Design review: a nanobody against the charged helix-turn-strand patch of a Streptomyces membrane protein domain

The nanobody covers a compact, strongly charged patch of the target, where a helix ends, a short loop turns, and a strand begins. Arginines dominate this surface, with a few acidic residues set among them. The target is the TIGR04222 domain-containing membrane protein from unclassified Streptomyces. Everything reported here is computed: models generated the interfaces, the binding effects were predicted by scoring them, and nothing was measured, so real binding remains unknown.

Target sequence: MDEYGADGYGPDVYEPDVYELARLAGGPHRVAEVALLRLRERGLVRVIGSRVRSEGPADAGSAPVERALTELCARGASLAMVLAELARGPEVARIGQGLRAARLLGRVRPNRPTAAGRRLVARARRGGAWPAYVFDGPPVLPDRLLRRAFTRAQPPVGGLGKALVRMGKALDRAEDRHDRSGDGQDGGHDGGHSCGGGGGGGGD

Starting nanobody: EVQLVESGGGVVQPGGSLRLSCVASRIIDSINNAAWYRQTPGNQRDWLATITSSGEKFYADSVKGRFTVSRDNAKNTVYLQMNSLRPEDTALYYCRDNDFDYWGQGTLVTVSS

Structure prediction before any mutation:
Amino acid sequence: MDEYGADGYGPDVYEPDVYELARLAGGPHRVAEVALLRLRERGLVRVIGSRVRSEGPADAGSAPVERALTELCARGASLAMVLAELARGPEVARIGQGLRAARLLGRVRPNRPTAAGRRLVARARRGGAWPAYVFDGPPVLPDRLLRRAFTRAQPPVGGLGKALVRMGKALDRAEDRHDRSGDGQDGGHDGGHSCGGGGGGGGD
Amino acid sequence: EVQLVESGGGVVQPGGSLRLSCVASRIIDSINNAAWYRQTPGNQRDWLATITSSGEKFYADSVKGRFTVSRDNAKNTVYLQMNSLRPEDTALYYCRDNDFDYWGQGTLVTVSS
């Protein structure tokens, strides 16, 4: 049963799905992050170091972005590549188009939500039906290694943002050289369909 | 020390029903995202059903309509209700915690006349 918020928009209150909420809260990249995390929760993909591995077909009942994600993972790609490719793909673009038609994203700044879009996100957050990462992104993930993997997979932003990302990667490389333990490298074979660069790891 | 324990397997005639349970033991605070698999000798484990932390349920086509996954958070237990069992459902059934990739040791289901 749908609930009506304090905004009182009448009986046909817009009810966004999780990917529309992700798009409003964090842009196209957030949609890709949420799709991957949801498929991970379903056991259909695994994140291993900087790679993503498919663990089965995801065609039954899956949203278009989820099907696109599993197709990307079947070809074997890094986490960063899968997120970037999905974020710029037609399935995510269609979500943005629908949100603009509903006046939840701006026309002049098409990646910025309107006031109505912001109110919709706030109502959904208060409703408690979705994990915090939908609204706040990977930084709120409890698993430190998973959080680090998504942080390193962030796309570059503007000129200054690119410089800050490069400094962060340089600091990570310095810390990694100091730490001698690996991060669960993927160099082997696996016996099934897989996402990312091979990896003979703990899959079935 | 993986601490998932499946139970409820046994021998049943075709058309019969069984309910499997998967209990997380003392080390795991809760099972949030869980799945059921089965395996016959010489074959890979086949995914059957998943229940997510939000309560969404997903099924393989081979079991949709016959199997139902559910969870009791108070008991930290995940269930697989299996109805209309067929001889081809004979297998070792496993529970998996998808967040940590923990597996139980399995419970045997035999469907035979």

Residues are numbered sequentially along each chain, not by an antibody scheme. On the target, R40, E41 and R42 lie in the helix, G43 and L44 in the loop, R46 in the strand, and E55 in a later loop. In the starting model, the binder's CDR3 did much of the work. The side chain of N98 hydrogen-bonded to the backbone of E41 and R42, D99 and D101 formed salt bridges with R40 and R46, and R96 paired with E55 while sitting close to the like-charged R46. From CDR2, T50 hydrogen-bonded to the backbone of R42, F58 packed against R42, and E56 paired with R38. N33 in CDR1 lay against E41. Each round mutated the best design so far, and a variant replaced it only if it scored higher.

1. The first round combined three CDR3 mutations, R96→E, D99→Y and D101→T. Predicted binding was reduced, and the starting design was kept. In that design R96 paired with target E55, while D99 and D101 paired with target R40 and R46. The model gave no reliable placement for the replacements. A likely reason is charge: tyrosine and threonine cannot replace the two acids that faced arginines. The three changes were not separated, so their individual costs are unknown.

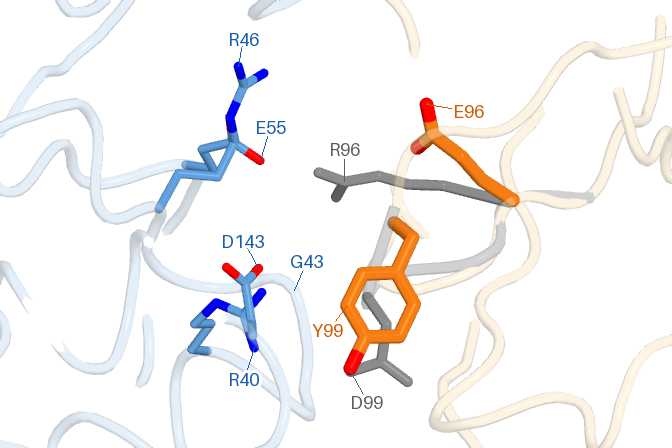
R96→E and D99→Y, with the variant laid onto the earlier design's pose; old binder side chains are gray, new ones orange, and target residues, including R40, R46 and E55, blue. These views use one predicted model apiece and draw its polar contacts as dashes; the text follows the consensus of the predictions, so the two can differ.

2. N33→R in CDR1 was paired with D101→W in CDR3. The variant scored far below the best design so far and was dropped. N33 had packed against target E41, and D101 had held a salt bridge with target R46. Arginine could in principle pair with E41, but no trustworthy interface emerged to show it doing so. Tryptophan is large and uncharged, so the loss of the acid opposite R46 probably contributed.

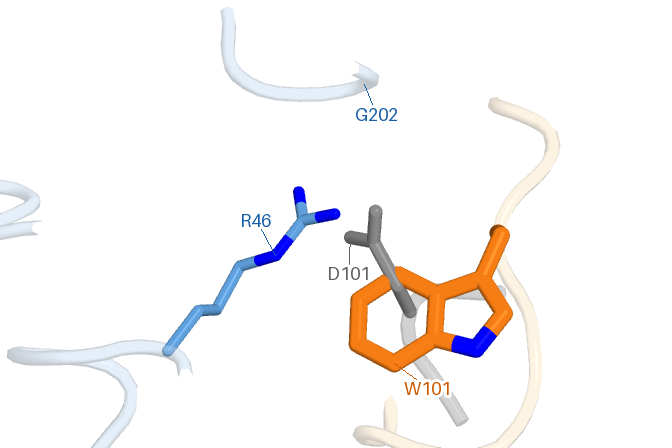
D101→W laid onto the earlier design's pose, with target residues R46 and G202.

3. Two milder mutations followed, N33→S and D101→E. Together they were predicted to weaken binding greatly, and the best design so far did not change. Serine is smaller than asparagine but still polar, and glutamate keeps the negative charge that aspartate had offered to target R46. The modelled pose was too uncertain to show whether either residue kept its old partner. The contacts do not explain so large a drop from such conservative changes.

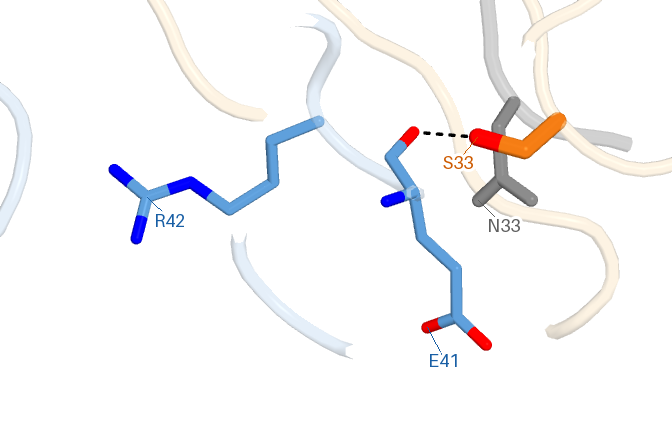
N33→S in CDR1, beside target residues E41 and R42.

4. This round changed E56→R and K57→L in CDR2 and D101→G in CDR3. Computed binding went down sharply, so none of the three was kept. E56 had formed a salt bridge with target R38, K57 had made no lasting contact, and D101 had paired with target R46. Here the chemistry points one way: arginine puts a positive charge where an acid had faced R38, and glycine has no side chain to offer R46. Those two losses are the likelier source of the trouble, although the model placed the variant without confidence.

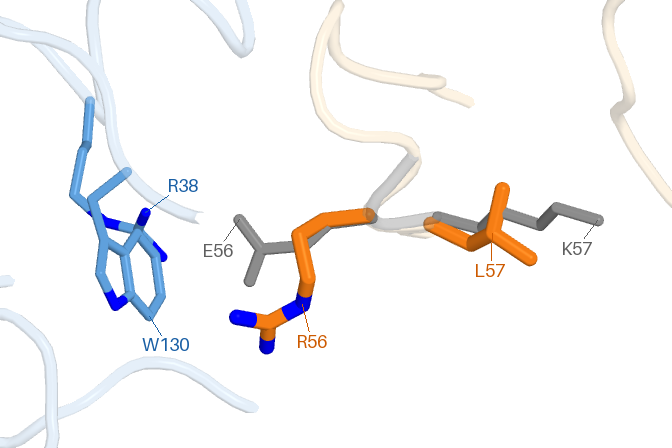
E56→R and K57→L laid onto the earlier design's pose, near target residues R38 and W130.

5. T50→K in CDR2 was tried with D101→Y in CDR3. Predicted binding was again much reduced, and the design stayed as it was. T50 had used its side chain to hydrogen-bond to the backbone of target R42 and had also packed against that residue. Lysine is longer and positively charged, which is an awkward match for an arginine-rich surface, while tyrosine gives up the negative charge facing R46. Either change could have contributed, and the pair cannot be untangled.

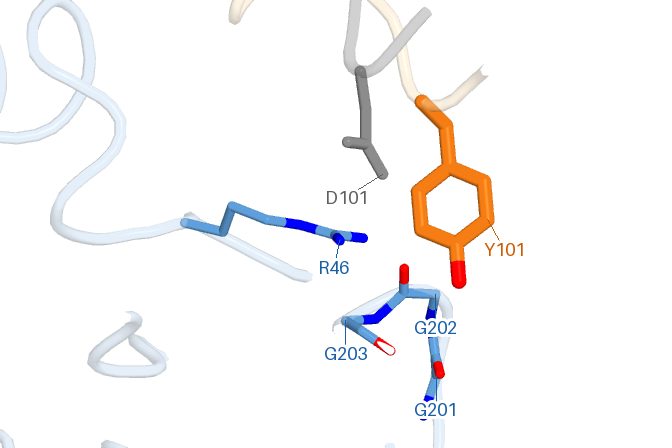
D101→Y laid onto the earlier design's pose, with target residues R46, G201, G202 and G203.

6. N33→S returned, this time with K57→L and with D101 left alone. The result scored far below the best design so far and was not carried forward. N33 had packed against target E41; K57 had touched nothing consistently. With D101 intact, its loss could not be blamed. Serine's smaller side chain may have given up some of the contact with E41, but the interface was not resolved well enough to confirm that.

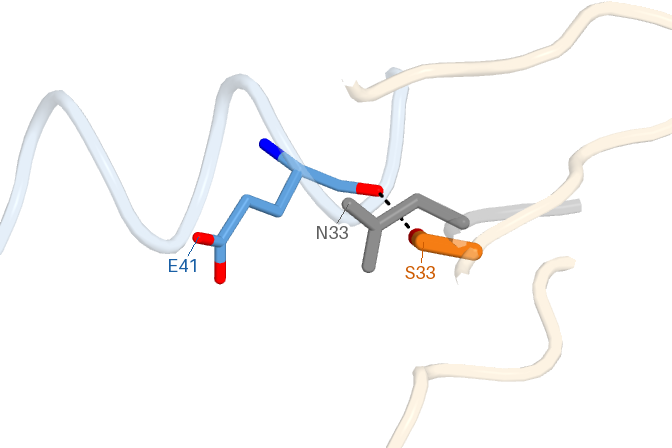
N33→S in CDR1, facing target residue E41.

7. The same two mutations, N33→S and K57→L, were joined by N98→V in CDR3. Predicted binding was improved, and this triple mutant became the best design so far. N98 had hydrogen-bonded to the backbone of E41 and R42 and packed against G43; V98 gave up those hydrogen bonds and packed against E41 and G43. The binder also shifted. Y37 now hydrogen-bonded to the backbone of G43, and W47 to the backbone of R42 while packing against L44. In exchange, the salt bridges from E56 to R38, R96 to E55 and D99 to R40 disappeared. Since round 6 differed only at position 98, valine made the difference in this background, perhaps because a compact nonpolar side chain suited the new packing.

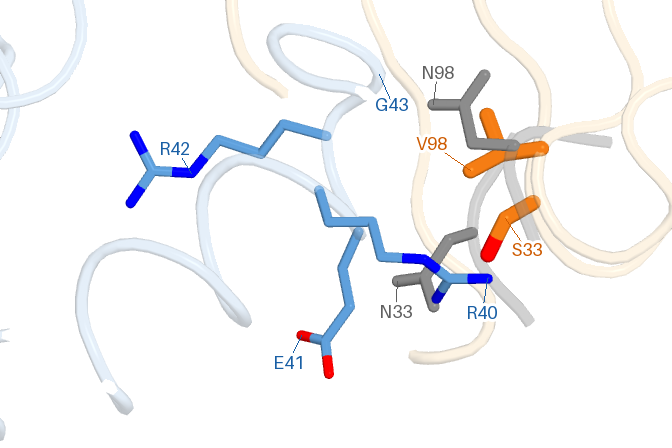
N98→V and N33→S, with target residues R40, E41, R42 and G43.

8. From this new starting point, F58→D, V98→S and D101→Y were combined. Computed binding fell a long way, and the previous design was retained. F58 had packed against target R42, V98 against E41 and G43, and D101 had still paired with R46. Aspartate and serine replace nonpolar side chains with polar ones, and tyrosine removes an acid. The most economical inference is that packing and charge pairing were both given up, though no single mutation can be singled out.

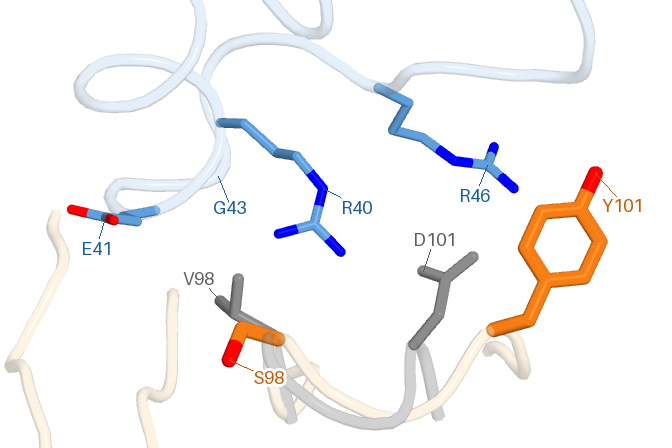
V98→S and D101→Y laid onto the earlier design's pose, with target residues R40, E41, G43 and R46.

9. Next came T50→I, F58→Y and D101→H. The trio was predicted to weaken binding severely, leaving the best design so far in place. T50 had contacted R42 through both a hydrogen bond and packing, F58 had packed against the same arginine, and D101 had paired with R46. Tyrosine keeps the aromatic ring at position 58, so that change looks mild on paper. Histidine cannot supply the negative charge that faced R46, which is the clearest chemical loss here.

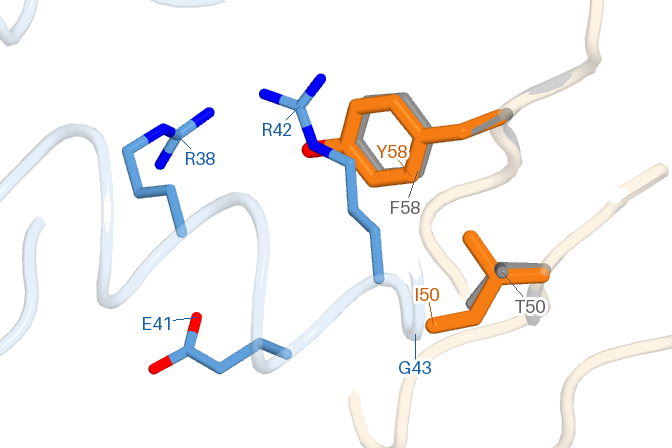
T50→I and F58→Y laid onto the earlier design's pose, with target residues R38, E41, R42 and G43.

10. Two CDR2 mutations, T50→N and F58→W, were tested without touching CDR3. The variant scored far below its parent and was set aside. Both original residues had rested on target R42, with T50 also hydrogen-bonding to its backbone. Asparagine remains polar and tryptophan remains aromatic, so broad chemical type was largely preserved. Tryptophan's greater bulk may have fitted poorly against R42, but the model offered no dependable pose to test that idea.

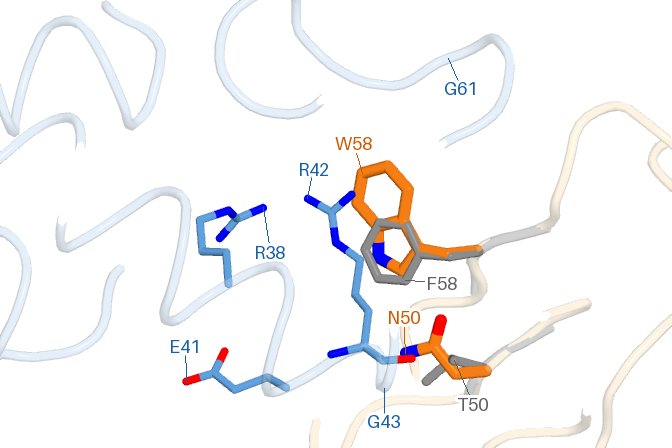
T50→N and F58→W laid onto the earlier design's pose, with target residues R38, E41, R42, G43 and G61.

11. The mutations in this round were E56→R, F58→Y and V98→L. Predicted binding dropped heavily, and all three were discarded. E56 no longer had a steady partner after the shift in round 7, while F58 still packed against R42 and V98 against E41 and G43. Leucine is nonpolar like valine but larger, so a tight fit at position 98 is one possible explanation. The added positive charge at position 56 and the hydroxyl at position 58 are equally open suspects.

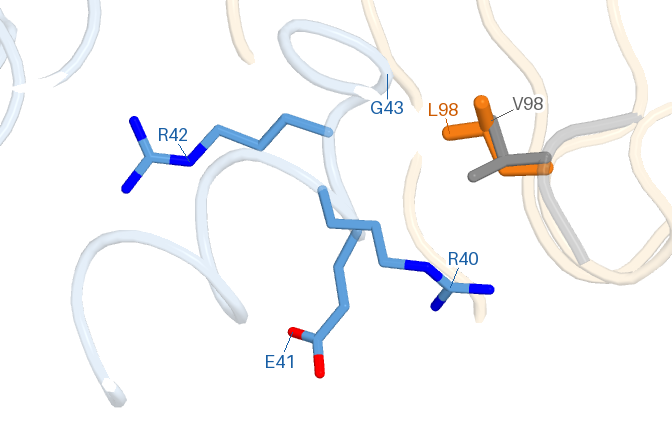
V98→L laid onto the earlier design's pose, with target residues R40, E41, R42 and G43.

12. D29→S in CDR1 was paired with T50→G in CDR2. Predicted binding was improved by a wide margin, and the pair was carried forward. D29 had no steady target contact before or after. T50 lost its hydrogen bond to the backbone of R42, and G50 kept only a marginal contact there. Meanwhile W47 gained packing against G43 and E55, and T52 came to rest on E41. Removing the side chain at position 50 may have made room for these neighbors, although D29→S was never tested separately.

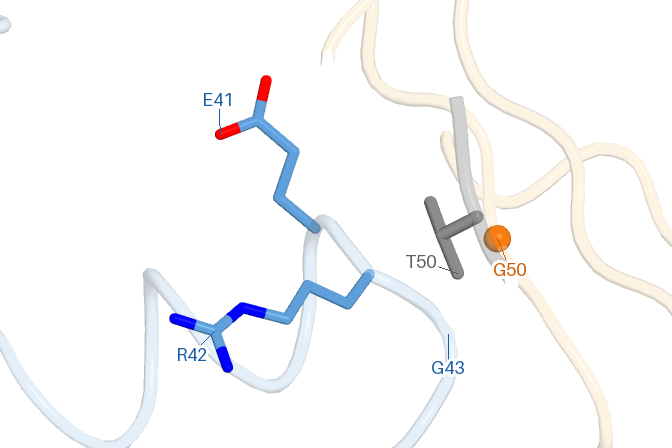
T50→G in CDR2, with target residues E41, R42 and G43.

13. G50→N, S53→N and F58→I, all in CDR2, were then introduced together. The outcome was a steep fall in computed binding, so G50, S53 and F58 were restored. G50 had only grazed R42, S53 had hydrogen-bonded to target E41, and F58 had packed against R42. Isoleucine is nonpolar but lacks an aromatic ring, and asparagine puts a side chain back at position 50. Either could have disturbed the packing, but the combined result does not say which mattered.

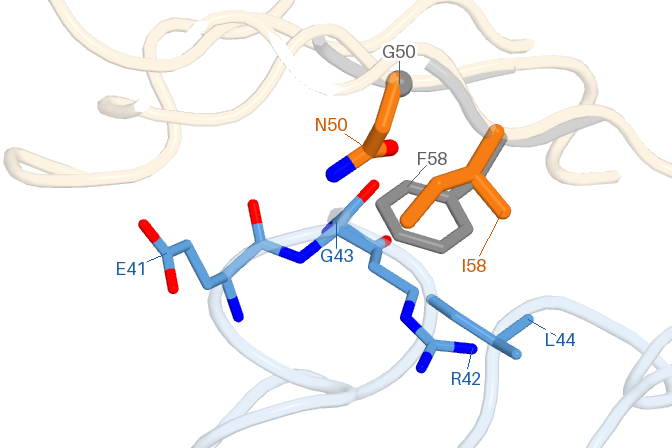
G50→N and F58→I laid onto the earlier design's pose, with target residues E41, R42, G43 and L44.

14. This round joined T52→V in CDR2 with D101→E in CDR3. The variant scored above its parent and became the best design so far. T52 had packed against E41; V52 packed against both E41 and R42. E101 kept the salt bridge with R46 that D101 had made. Elsewhere, Q44 gained a hydrogen bond to target R53, and D99 regained its salt bridge with R40. Valine's nonpolar surface plausibly helped the CDR2 packing, but the two mutations were not tested apart.

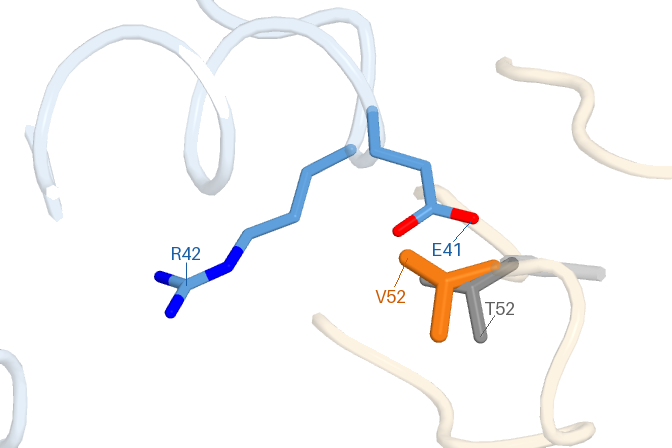
T52→V in CDR2, with target residues E41 and R42.

15. G50→D in CDR2 and R96→Q in CDR3 came next. Together they were predicted to weaken binding drastically, and neither was retained. G50 had barely met R42, while R96 had packed against target R46 despite their like charges. Simple charge arguments would favor both changes, since one adds an acid near R42 and the other removes a positive charge near R46. The contacts therefore do not account for the result.

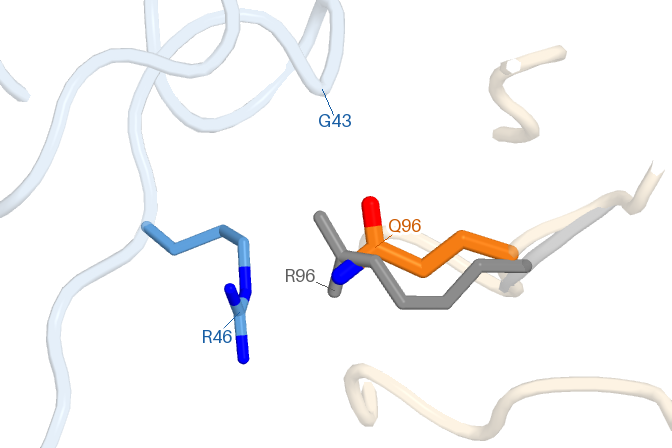
R96→Q laid onto the earlier design's pose, with target residues G43 and R46.

16. A35→S in CDR1 was combined with F58→V in CDR2. Predicted binding was far lower, and the parent design was kept. A35 had made only slight contact with R42 and G43, whereas F58 had packed firmly against R42. Valine is smaller than phenylalanine and has no aromatic ring, so lost packing on R42 is a reasonable inference. A contribution from serine's added hydroxyl cannot be excluded.

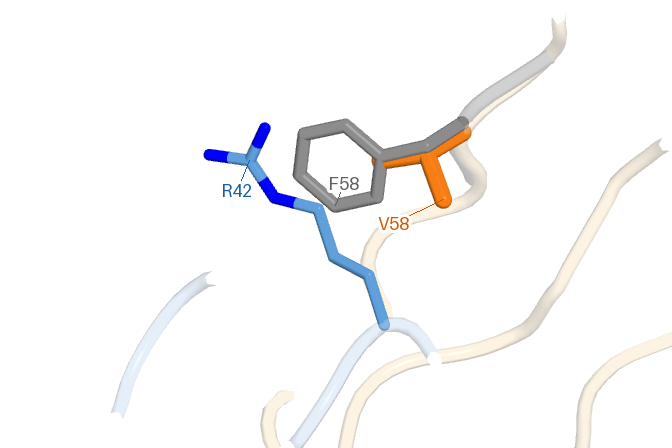
F58→V laid onto the earlier design's pose, with target residue R42.

The best design overall was the one from round 14, predicted to bind far better than the starting nanobody. It carries D29→S, N33→S, T50→G, T52→V, K57→L, N98→V and D101→E.

Final nanobody: EVQLVESGGGVVQPGGSLRLSCVASRIISSINSAAWYRQTPGNQRDWLAGIVSSGELFYADSVKGRFTVSRDNAKNTVYLQMNSLRPEDTALYYCRDVDFEYWGQGTLVTVSS

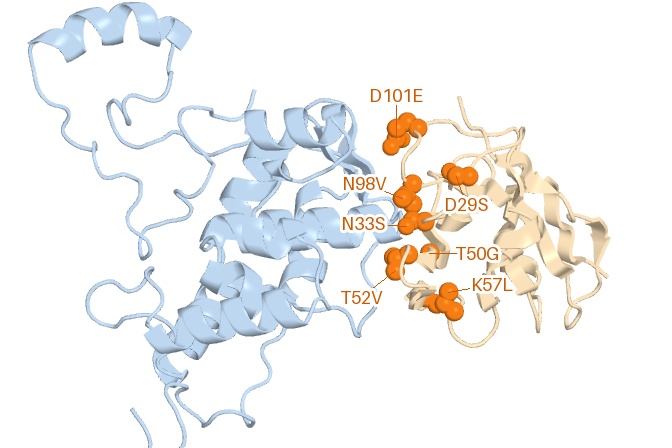
The whole final complex, with the target pale blue, the binder pale orange, and the side chains that differ from the start shown as orange spheres.

What this target wants, according to the predictions, is close packing around E41, R42 and G43, framed by acids that answer its arginines. Binder position 98 favored a compact nonpolar residue: valine rescued the otherwise poor N33→S and K57→L pair, while serine and leucine appeared only in losing combinations. V52 adds nonpolar packing on E41 and R42. F58 is best left alone, since D, Y, W, I and V all failed there, though always alongside other mutations.

Position 50 favored glycine in the later designs, with W47 packing close by; asparagine and aspartate there accompanied large losses. At position 101, an acid facing R46 is the safest choice. Glutamate succeeded in round 14 but not in round 3, so its value depends on the rest of the design, and every uncharged or histidine replacement sat in a losing variant. D99 can pair with R40, although round 7 improved without that bridge. R96 should also be kept, even though its closeness to R46 makes the reason unclear.

The framework matters too: in the final model Y37 and W47 hydrogen-bond to the backbone of G43 and R42, Q44 reaches R53, and K64 pairs with D59. The predictions advise against adding positive charge at positions 50 or 56, giving up the acid at 101, or disturbing F58. They also favor testing mutations singly, because most of the losses here came from combinations that hide which change was to blame.